The target was the DUF6894 domain-containing protein from Microvirga.

Target sequence: MRCFFHLVNGHETILDDTGVEVPDLETAKAEAQKAISELQQEYDGVIDDWIGWRLDIVCPEGTLLYSFLLSKSLH

Starting minibinder sequence: LIEEFKKLQKKYPDNYTYIIKFKILYNMYEYYKRKLSEDPGNEEAREMIEKLEKAMKEVLEDFREEAEAENN

Every structure and effect described here came from computational prediction of the complex, not from measurement.

The first mutant carried Lys10→Glu in binder helix 1 and Ile49→Val in helix 3. Predicted affinity stayed about the same, so the starting design remained the incumbent. Neither position made steady contact with the target before or after, which probably explained why even a charge reversal was tolerated.

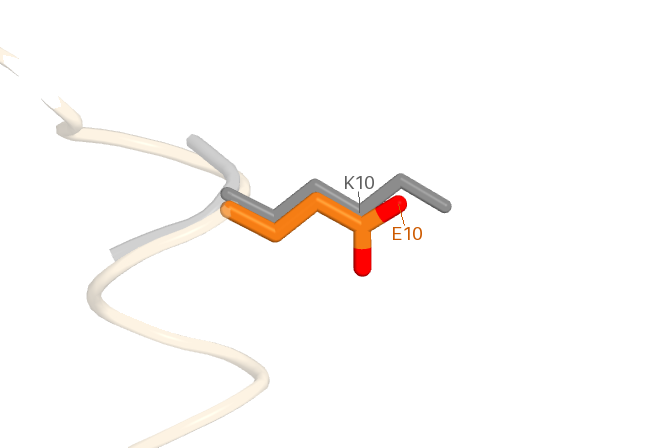
Lys10→Glu, with the old side chain gray and the new one orange; target residues, blue in close-ups, were too distant to be drawn. Throughout, dashed lines are the polar contacts of just the one model drawn; a bond that most other predictions lack is treated as absent in the text.

Ile20→Val in helix 2 and Glu58→His in helix 3 left computed binding essentially unchanged. The shorter valine still lay against target Phe5, Ala32 and Ala35, though it no longer reached Glu31, and histidine rested on target Tyr43 as glutamate had. A somewhat smaller aliphatic side chain seemed adequate for the nonpolar patch around target Phe5.

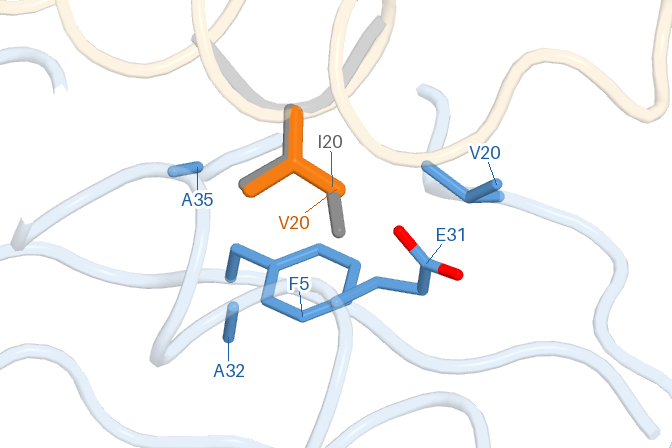
Ile20→Val with target Phe5, Val20, Glu31, Ala32 and Ala35.

With Tyr16→Ile and Lys21→Val, both in helix 2, predicted affinity held level. Ile16 kept target Val22 and Glu31 but gave up Pro23 and Thr27. Val21 retained packing against target Ala35 and Leu39 while losing the lysine's salt bridges to Glu38 and Glu42 and its hydrogen bond to Tyr43. Those polar links apparently brought little net benefit.

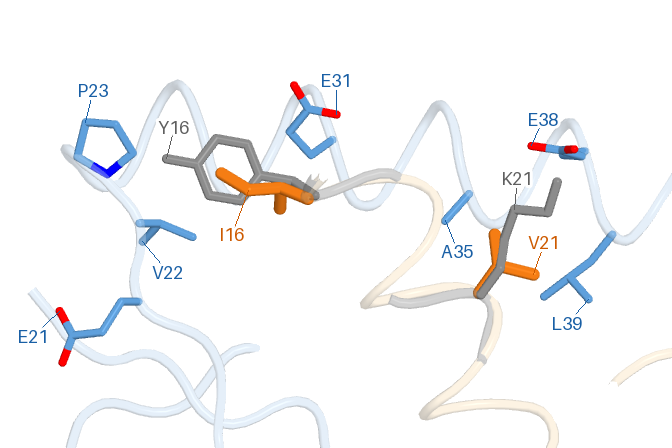
Tyr16→Ile and Lys21→Val near target Val22, Pro23, Glu31, Ala35, Glu38 and Leu39.

The mutant with Asn15→Tyr, in the loop before helix 2, was expected to be a stronger binder and became the incumbent. Neither side chain touched the target steadily, so direct contacts did not explain the gain. Elsewhere, binder Asp62 was no longer close to the like-charged target Glu42, which might have helped, although its hydrogen bond to target Tyr43 also disappeared.

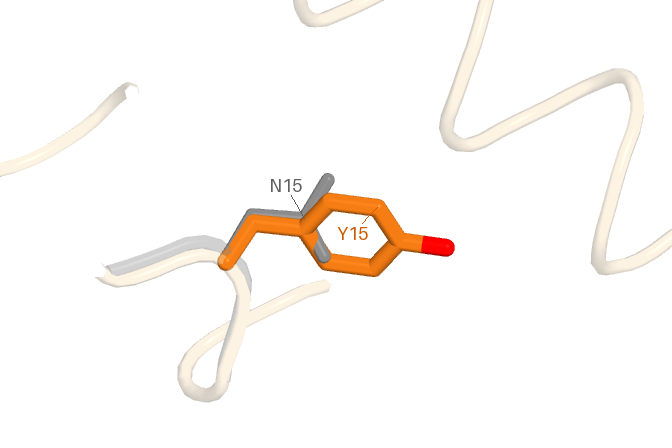
Asn15→Tyr, with no target residue near enough to draw.

On that background, Tyr31→Gln in helix 2 and Ala55→Ser in helix 3 made no appreciable difference to computed binding. Glutamine preserved the hydrogen bond to target Glu12 and the contact with Ile14, but lost the ring's packing against Trp50 and Trp53. Serine sat on target Tyr43 as alanine had. The ring at binder position 31 appeared dispensable in this setting.

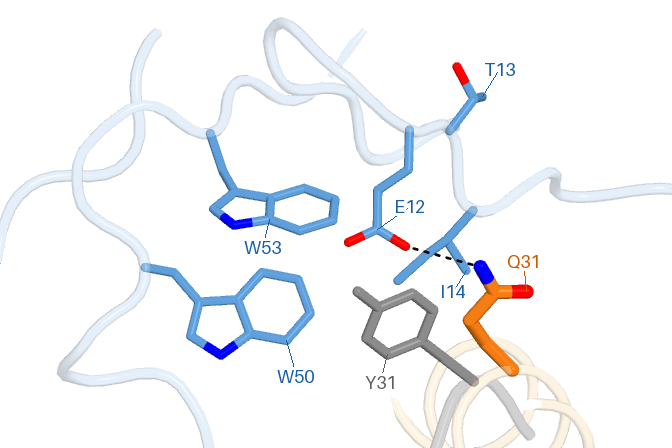
Tyr31→Gln beside target Glu12, Ile14, Trp50 and Trp53.

The neighboring helix 2 edits Tyr31→Ile and Tyr32→Thr left predicted affinity about where it was. Ile31 covered target Ile14, Trp50 and Trp53 without bonding to Glu12. Thr32 only grazed target Trp50, where tyrosine had both packed and made a hydrogen bond. New contacts elsewhere, including a salt bridge from binder Lys21 to target Glu42, might have offset these losses.

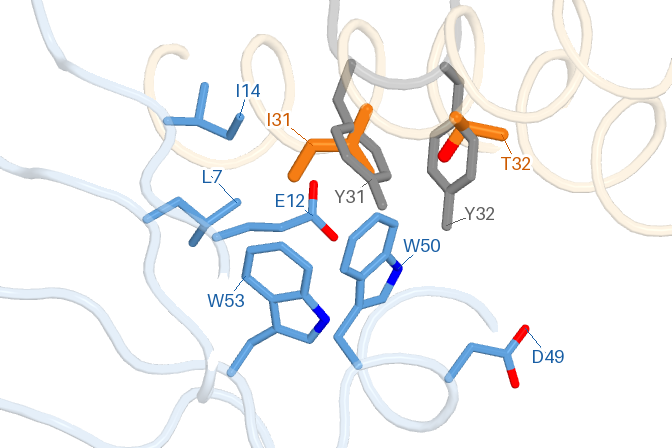
Tyr31→Ile and Tyr32→Thr with target Glu12, Ile14, Asp49, Trp50 and Trp53.

Met28→Val in helix 2 was paired with Glu58→Leu in helix 3, and computed binding was much the same. Each new side chain kept its predecessor's partner, target Trp50 for Val28 and target Tyr43 for Leu58. As with the earlier histidine, lying against that tyrosine did not seem to require a negative charge.

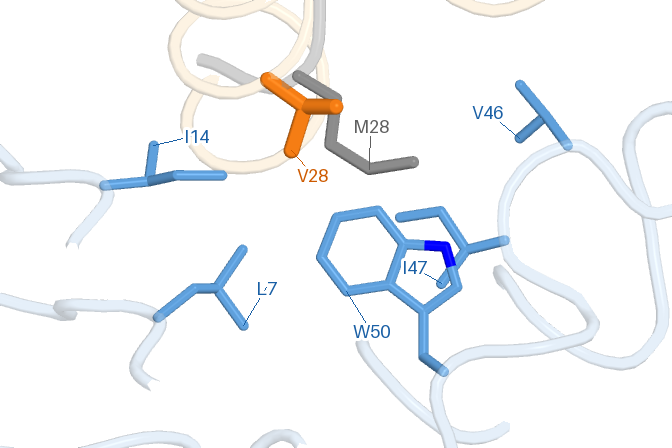
Met28→Val among target Leu7, Ile14, Val46, Ile47 and Trp50.

Tyr16→Asn and Thr17→Leu, at the start of helix 2, produced no clear shift in predicted affinity. Asn16 exchanged the ring's broad packing over target Val20, Val22, Pro23 and Thr27 for a hydrogen bond to the Glu21 backbone. Leu17 lost threonine's side-chain hydrogen bond to target Glu31, but kept the backbone one and the contacts with Lys34 and Ala35. These might have sufficed to seat this end of the helix.

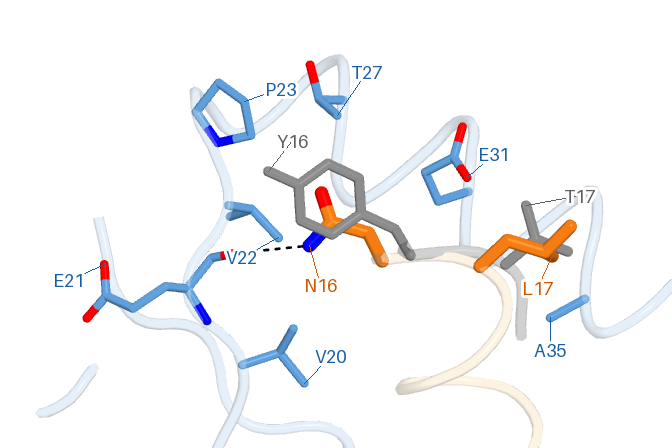
Tyr16→Asn and Thr17→Leu near target Val20, Glu21, Val22, Pro23, Glu31 and Ala35.

A mutant bearing Lys21→Ala and Met28→Phe in helix 2 was expected to bind about as well as the incumbent, which stayed. Ala21 touched only target Leu39, losing the salt bridge to Glu38. Phe28 reached beyond target Trp50 to Leu7, Ile14, Trp53 and Leu70, while binder Tyr31 and Tyr32 lost their hold on target Trp50. The ring's gains and the surrounding losses possibly cancelled.

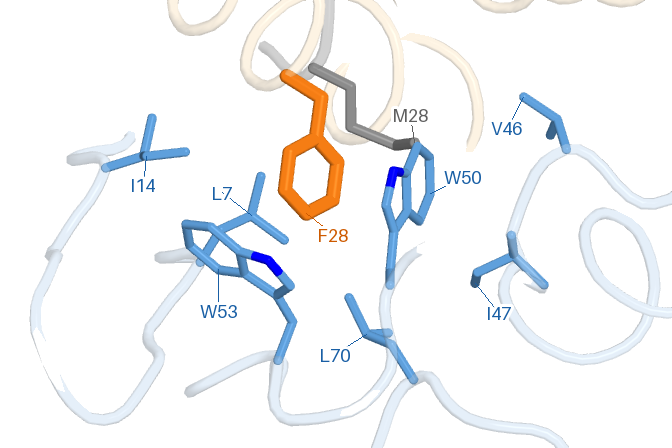
Met28→Phe with target Leu7, Ile14, Trp50, Trp53 and Leu70.

With Ile2→Leu in helix 1 and Glu44→Tyr in helix 3, predicted affinity rose, and both edits joined Tyr15 in the incumbent. Position 2 had no steady target contact in either form. Binder Glu44 had sat near the like-charged target Asp49, whereas tyrosine packed against that aspartate and hydrogen-bonded to it. Replacing repulsion with a hydrogen bond was the likeliest explanation, although neither edit was tested alone.

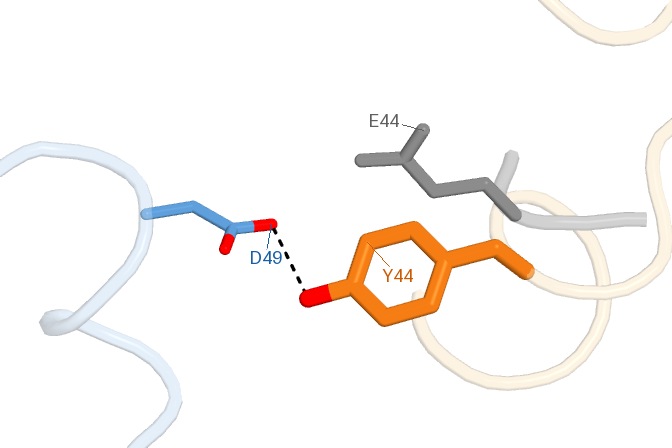
Glu44→Tyr next to target Asp49.

Ile20→Glu and Met28→Ile, both in helix 2, sent computed binding down sharply. Glu20 retained target Phe5 but lost Glu31, Ala32 and Ala35, while Ile28 still met target Trp50. A carboxylate on a nonpolar patch, near the acidic target Glu31, would probably be costly to strip of water. A contribution from the edit at 28 could not be excluded.

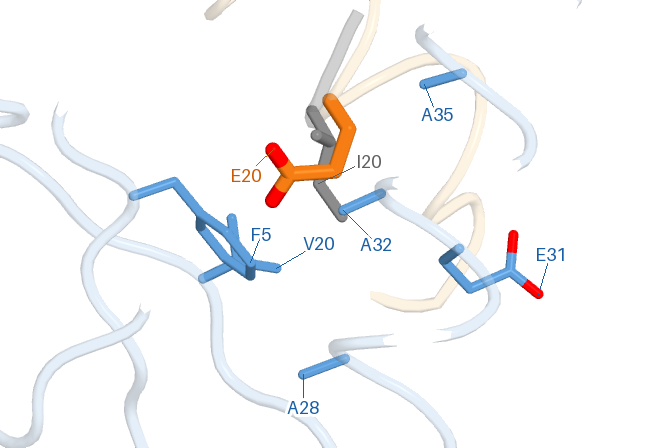
Ile20→Glu with target Phe5, Ala28, Glu31, Ala32 and Ala35.

Ile20→Phe in helix 2 and Lys51→Met in helix 3 gave a mutant expected to be a weaker binder. The ring kept target Phe5, Glu31 and Ala32, added Val20 and Ala28, and lost Ala35. Met51 lay on target Val46 just as lysine had. Binder Thr17 lost its backbone hydrogen bond to target Glu31, suggesting that the extra bulk might have unsettled the helix.

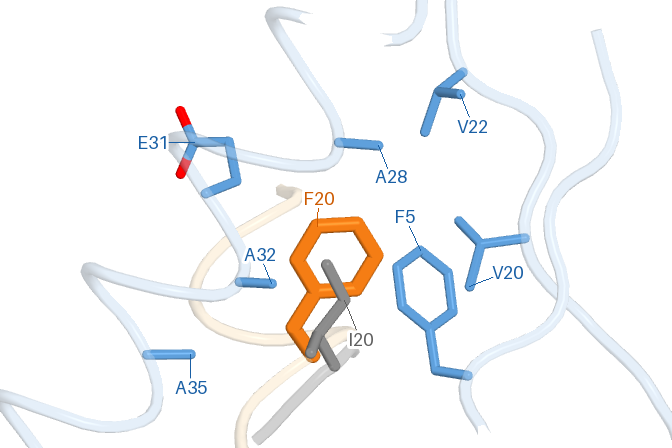
Ile20→Phe among target Phe5, Val20, Ala28, Glu31, Ala32 and Ala35.

When Lys23→His and Tyr31→Gln were combined in helix 2, predicted affinity fell. Histidine replaced the salt bridge to target Asp16 with a hydrogen bond and lost the hydrogen bond to Thr18. Gln31 kept target Ile14 but left Trp50 and Trp53. Since Gln31 had been tolerated before, the lost charge pair at 23 seemed the likelier cause, though the background had changed in between.

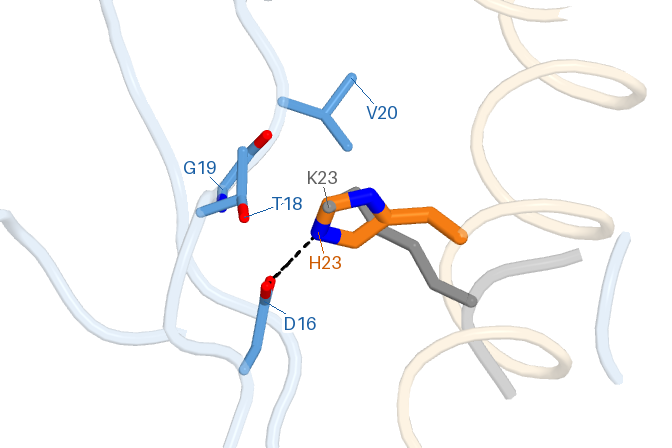
Lys23→His beside target Asp16, Thr18, Gly19 and Val20.

The next mutant carried Met28→Leu and Tyr32→Phe in helix 2, and computed binding went down. Leu28 touched target Leu7 as well as Trp50. Tyr32 had hydrogen-bonded to target Asp49 and Trp50, but phenylalanine, lacking the hydroxyl, made no steady contact at all. Losing those bonds was a plausible cost, but this pair could not show which edit was responsible.

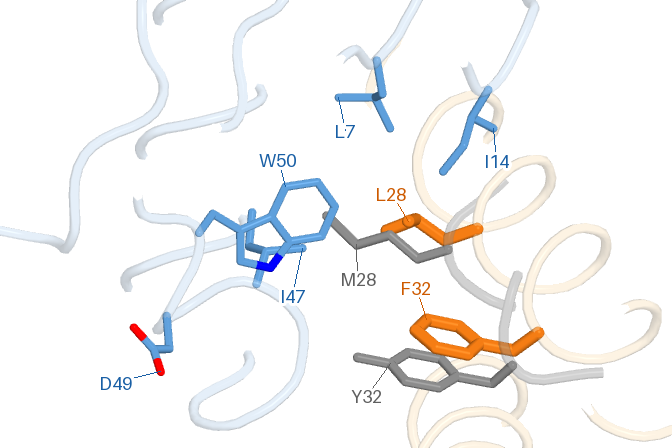
Met28→Leu and Tyr32→Phe with target Leu7, Ile14, Ile47, Asp49 and Trp50.

Lys23→Arg, alone in helix 2, left predicted affinity essentially unmoved, and lysine was retained. Arginine lay against target Asp16, Thr18 and Val20 and kept the hydrogen bond to Thr18, but formed no salt bridge. That bridge therefore seemed unnecessary in itself. A long, positive side chain bonding to target Thr18 better described what lysine and arginine shared and histidine lacked.

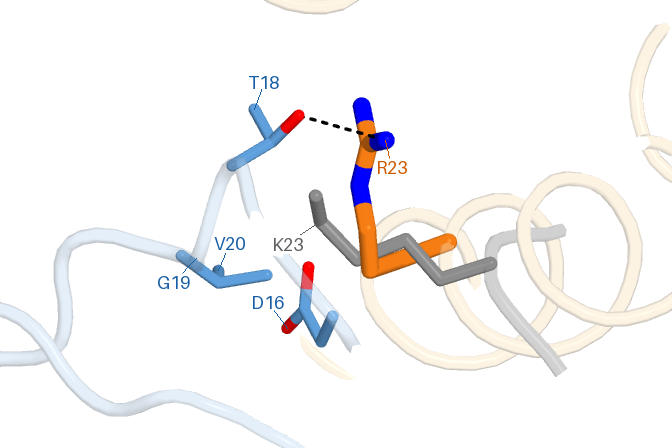
Lys23→Arg beside target Asp16, Thr18, Gly19 and Val20.

Met28→Leu by itself, in helix 2, lowered predicted affinity. Leucine again kept target Trp50 and added Leu7, so its own contacts did not explain the decline. Farther off, binder Gln9, Tyr16 and Lys23 lost contacts with target Gly19, Val20 and Asp16, respectively. This edit could have accounted for the earlier fall alongside Phe32, leaving the value of the Tyr32 hydroxyl unproven.

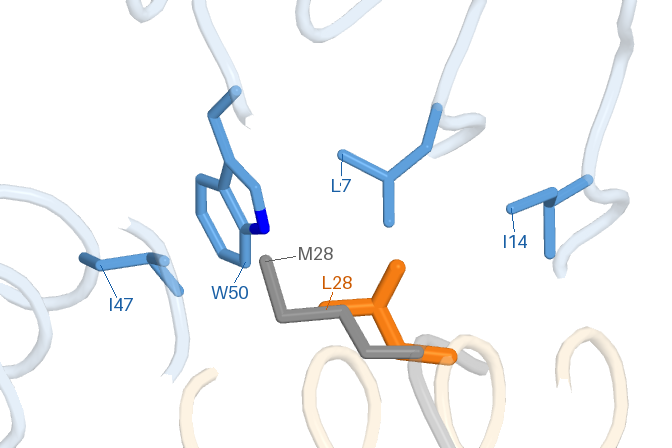
Met28→Leu among target Leu7, Ile14, Ile47 and Trp50.

With Ile20→Leu and Ile24→Leu, a turn apart on helix 2, computed binding went up, and both edits entered the incumbent. Leu20 kept target Phe5, Glu31 and Ala32 while releasing Ala35. Leu24 kept target Leu39 and traded Leu55 for Leu7 and Ile36, and binder Met28 also reached target Leu7. Moving the side-chain branches outward, with no change in size, might have fitted this hydrophobic surface better. Neither edit could be credited separately.

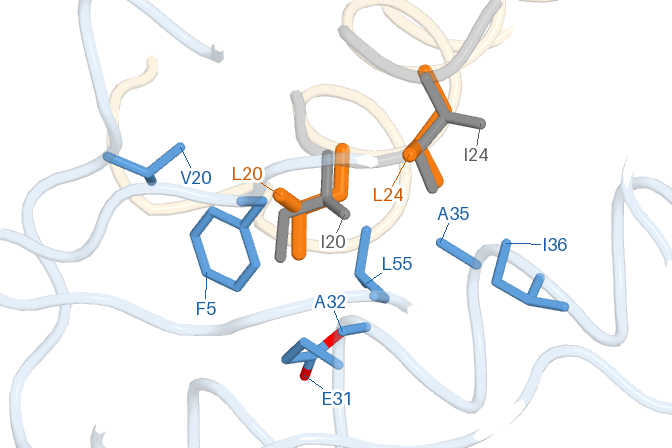
Ile20→Leu and Ile24→Leu with target Phe5, Glu31, Ala32, Ala35, Ile36 and Leu55.

Asn27→Ile in helix 2 and Glu58→Phe in helix 3 yielded a mutant expected to be a far weaker binder. Ile27 kept target Ile14 and gained Leu7, which binder Met28 ceased to touch. Phe58 still packed against target Tyr43 but could not make glutamate's hydrogen bond. Because histidine and leucine had been tolerated at 58 in earlier backgrounds, suspicion leaned toward position 27, but the contacts did not explain so large a drop.

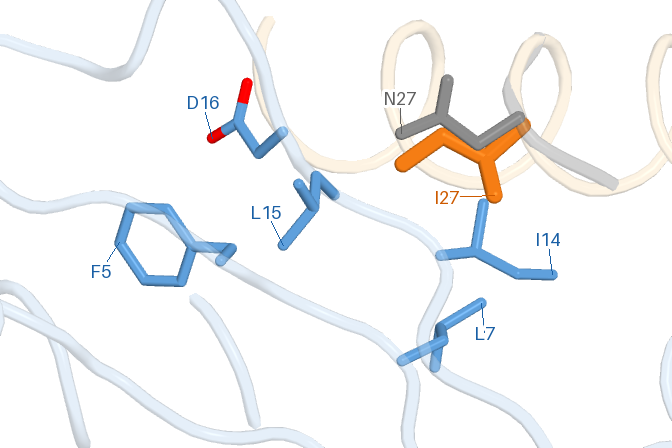
Asn27→Ile near target Phe5, Leu7, Ile14, Leu15 and Asp16.

After Thr17→Arg and Leu20→Trp in helix 2, predicted affinity fell steeply. Arg17 formed a salt bridge with target Glu38 but gave up the hydrogen bonding to Glu31 and the packing against Lys34 and Ala35. Trp20 added target Ala28, while binder Leu24 lost target Ile36 and binder Met28 lost target Leu7 and Ile47. An oversized ring might have lifted the helix, consistent with the Phe20 mutant, though arginine could also have contributed.

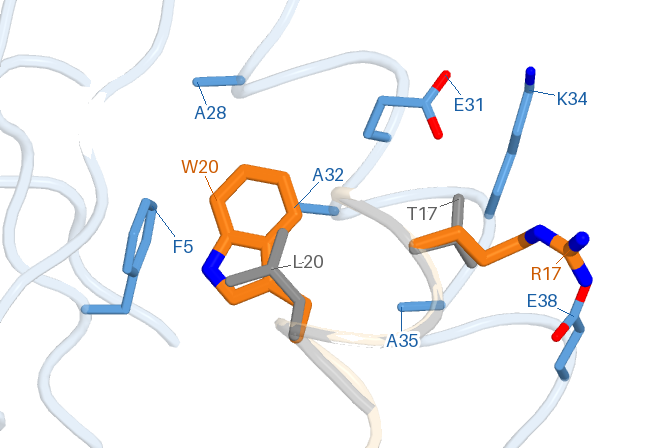
Thr17→Arg and Leu20→Trp with target Phe5, Ala28, Glu31, Ala32, Lys34, Ala35 and Glu38.

The best design in the series carried Ile2→Leu, Asn15→Tyr, Ile20→Leu, Ile24→Leu and Glu44→Tyr, and was expected to be a far stronger binder than the start.

Final sequence: LLEEFKKLQKKYPDYYTYILKFKLLYNMYEYYKRKLSEDPGNEYAREMIEKLEKAMKEVLEDFREEAEAENN

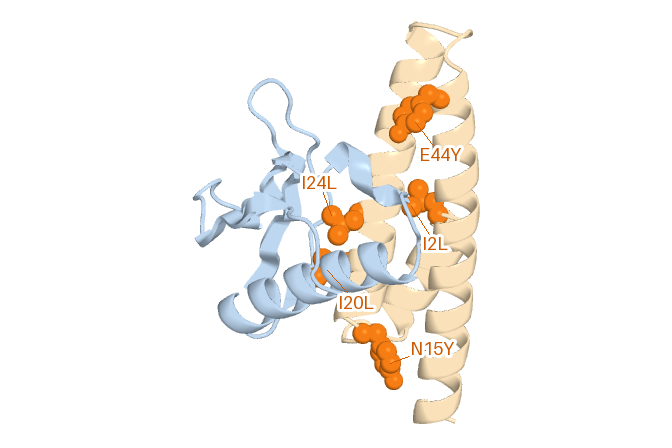
The final complex, with the target pale blue, the binder pale orange and side chains differing from the start as orange spheres.

Overall, the predictions favored a hydrophobic stripe along binder helix 2, with Leu20 on target Phe5 and Ala32, Leu24 on target Leu7, Ile36 and Leu39, and Met28 on target Leu7, Ile47 and Trp50. Polar residues bordered it: Thr17 hydrogen-bonded to target Glu31, lysine or arginine at 23 faced target Asp16 and Thr18, and Asn27 lay on target Ile14. The preferred design also placed a neutral hydrogen-bonding tyrosine at 44, in place of an acid, opposite target Asp49, and a tyrosine at 15 whose benefit remained unexplained. Binder positions 16, 21, 31, 32 and 58 touched the target but accepted other side chains in at least some pairings.

The predictions disfavored leucine at 28, the only harmful edit isolated. On the less certain evidence of paired edits, they also argued against an acidic or aromatic residue at 20, arginine at 17, histidine at 23, and isoleucine at 27 together with phenylalanine at 58. Medium-sized, well-fitting nonpolar side chains at the center seemed to matter more for predicted affinity than simply touching more of the target.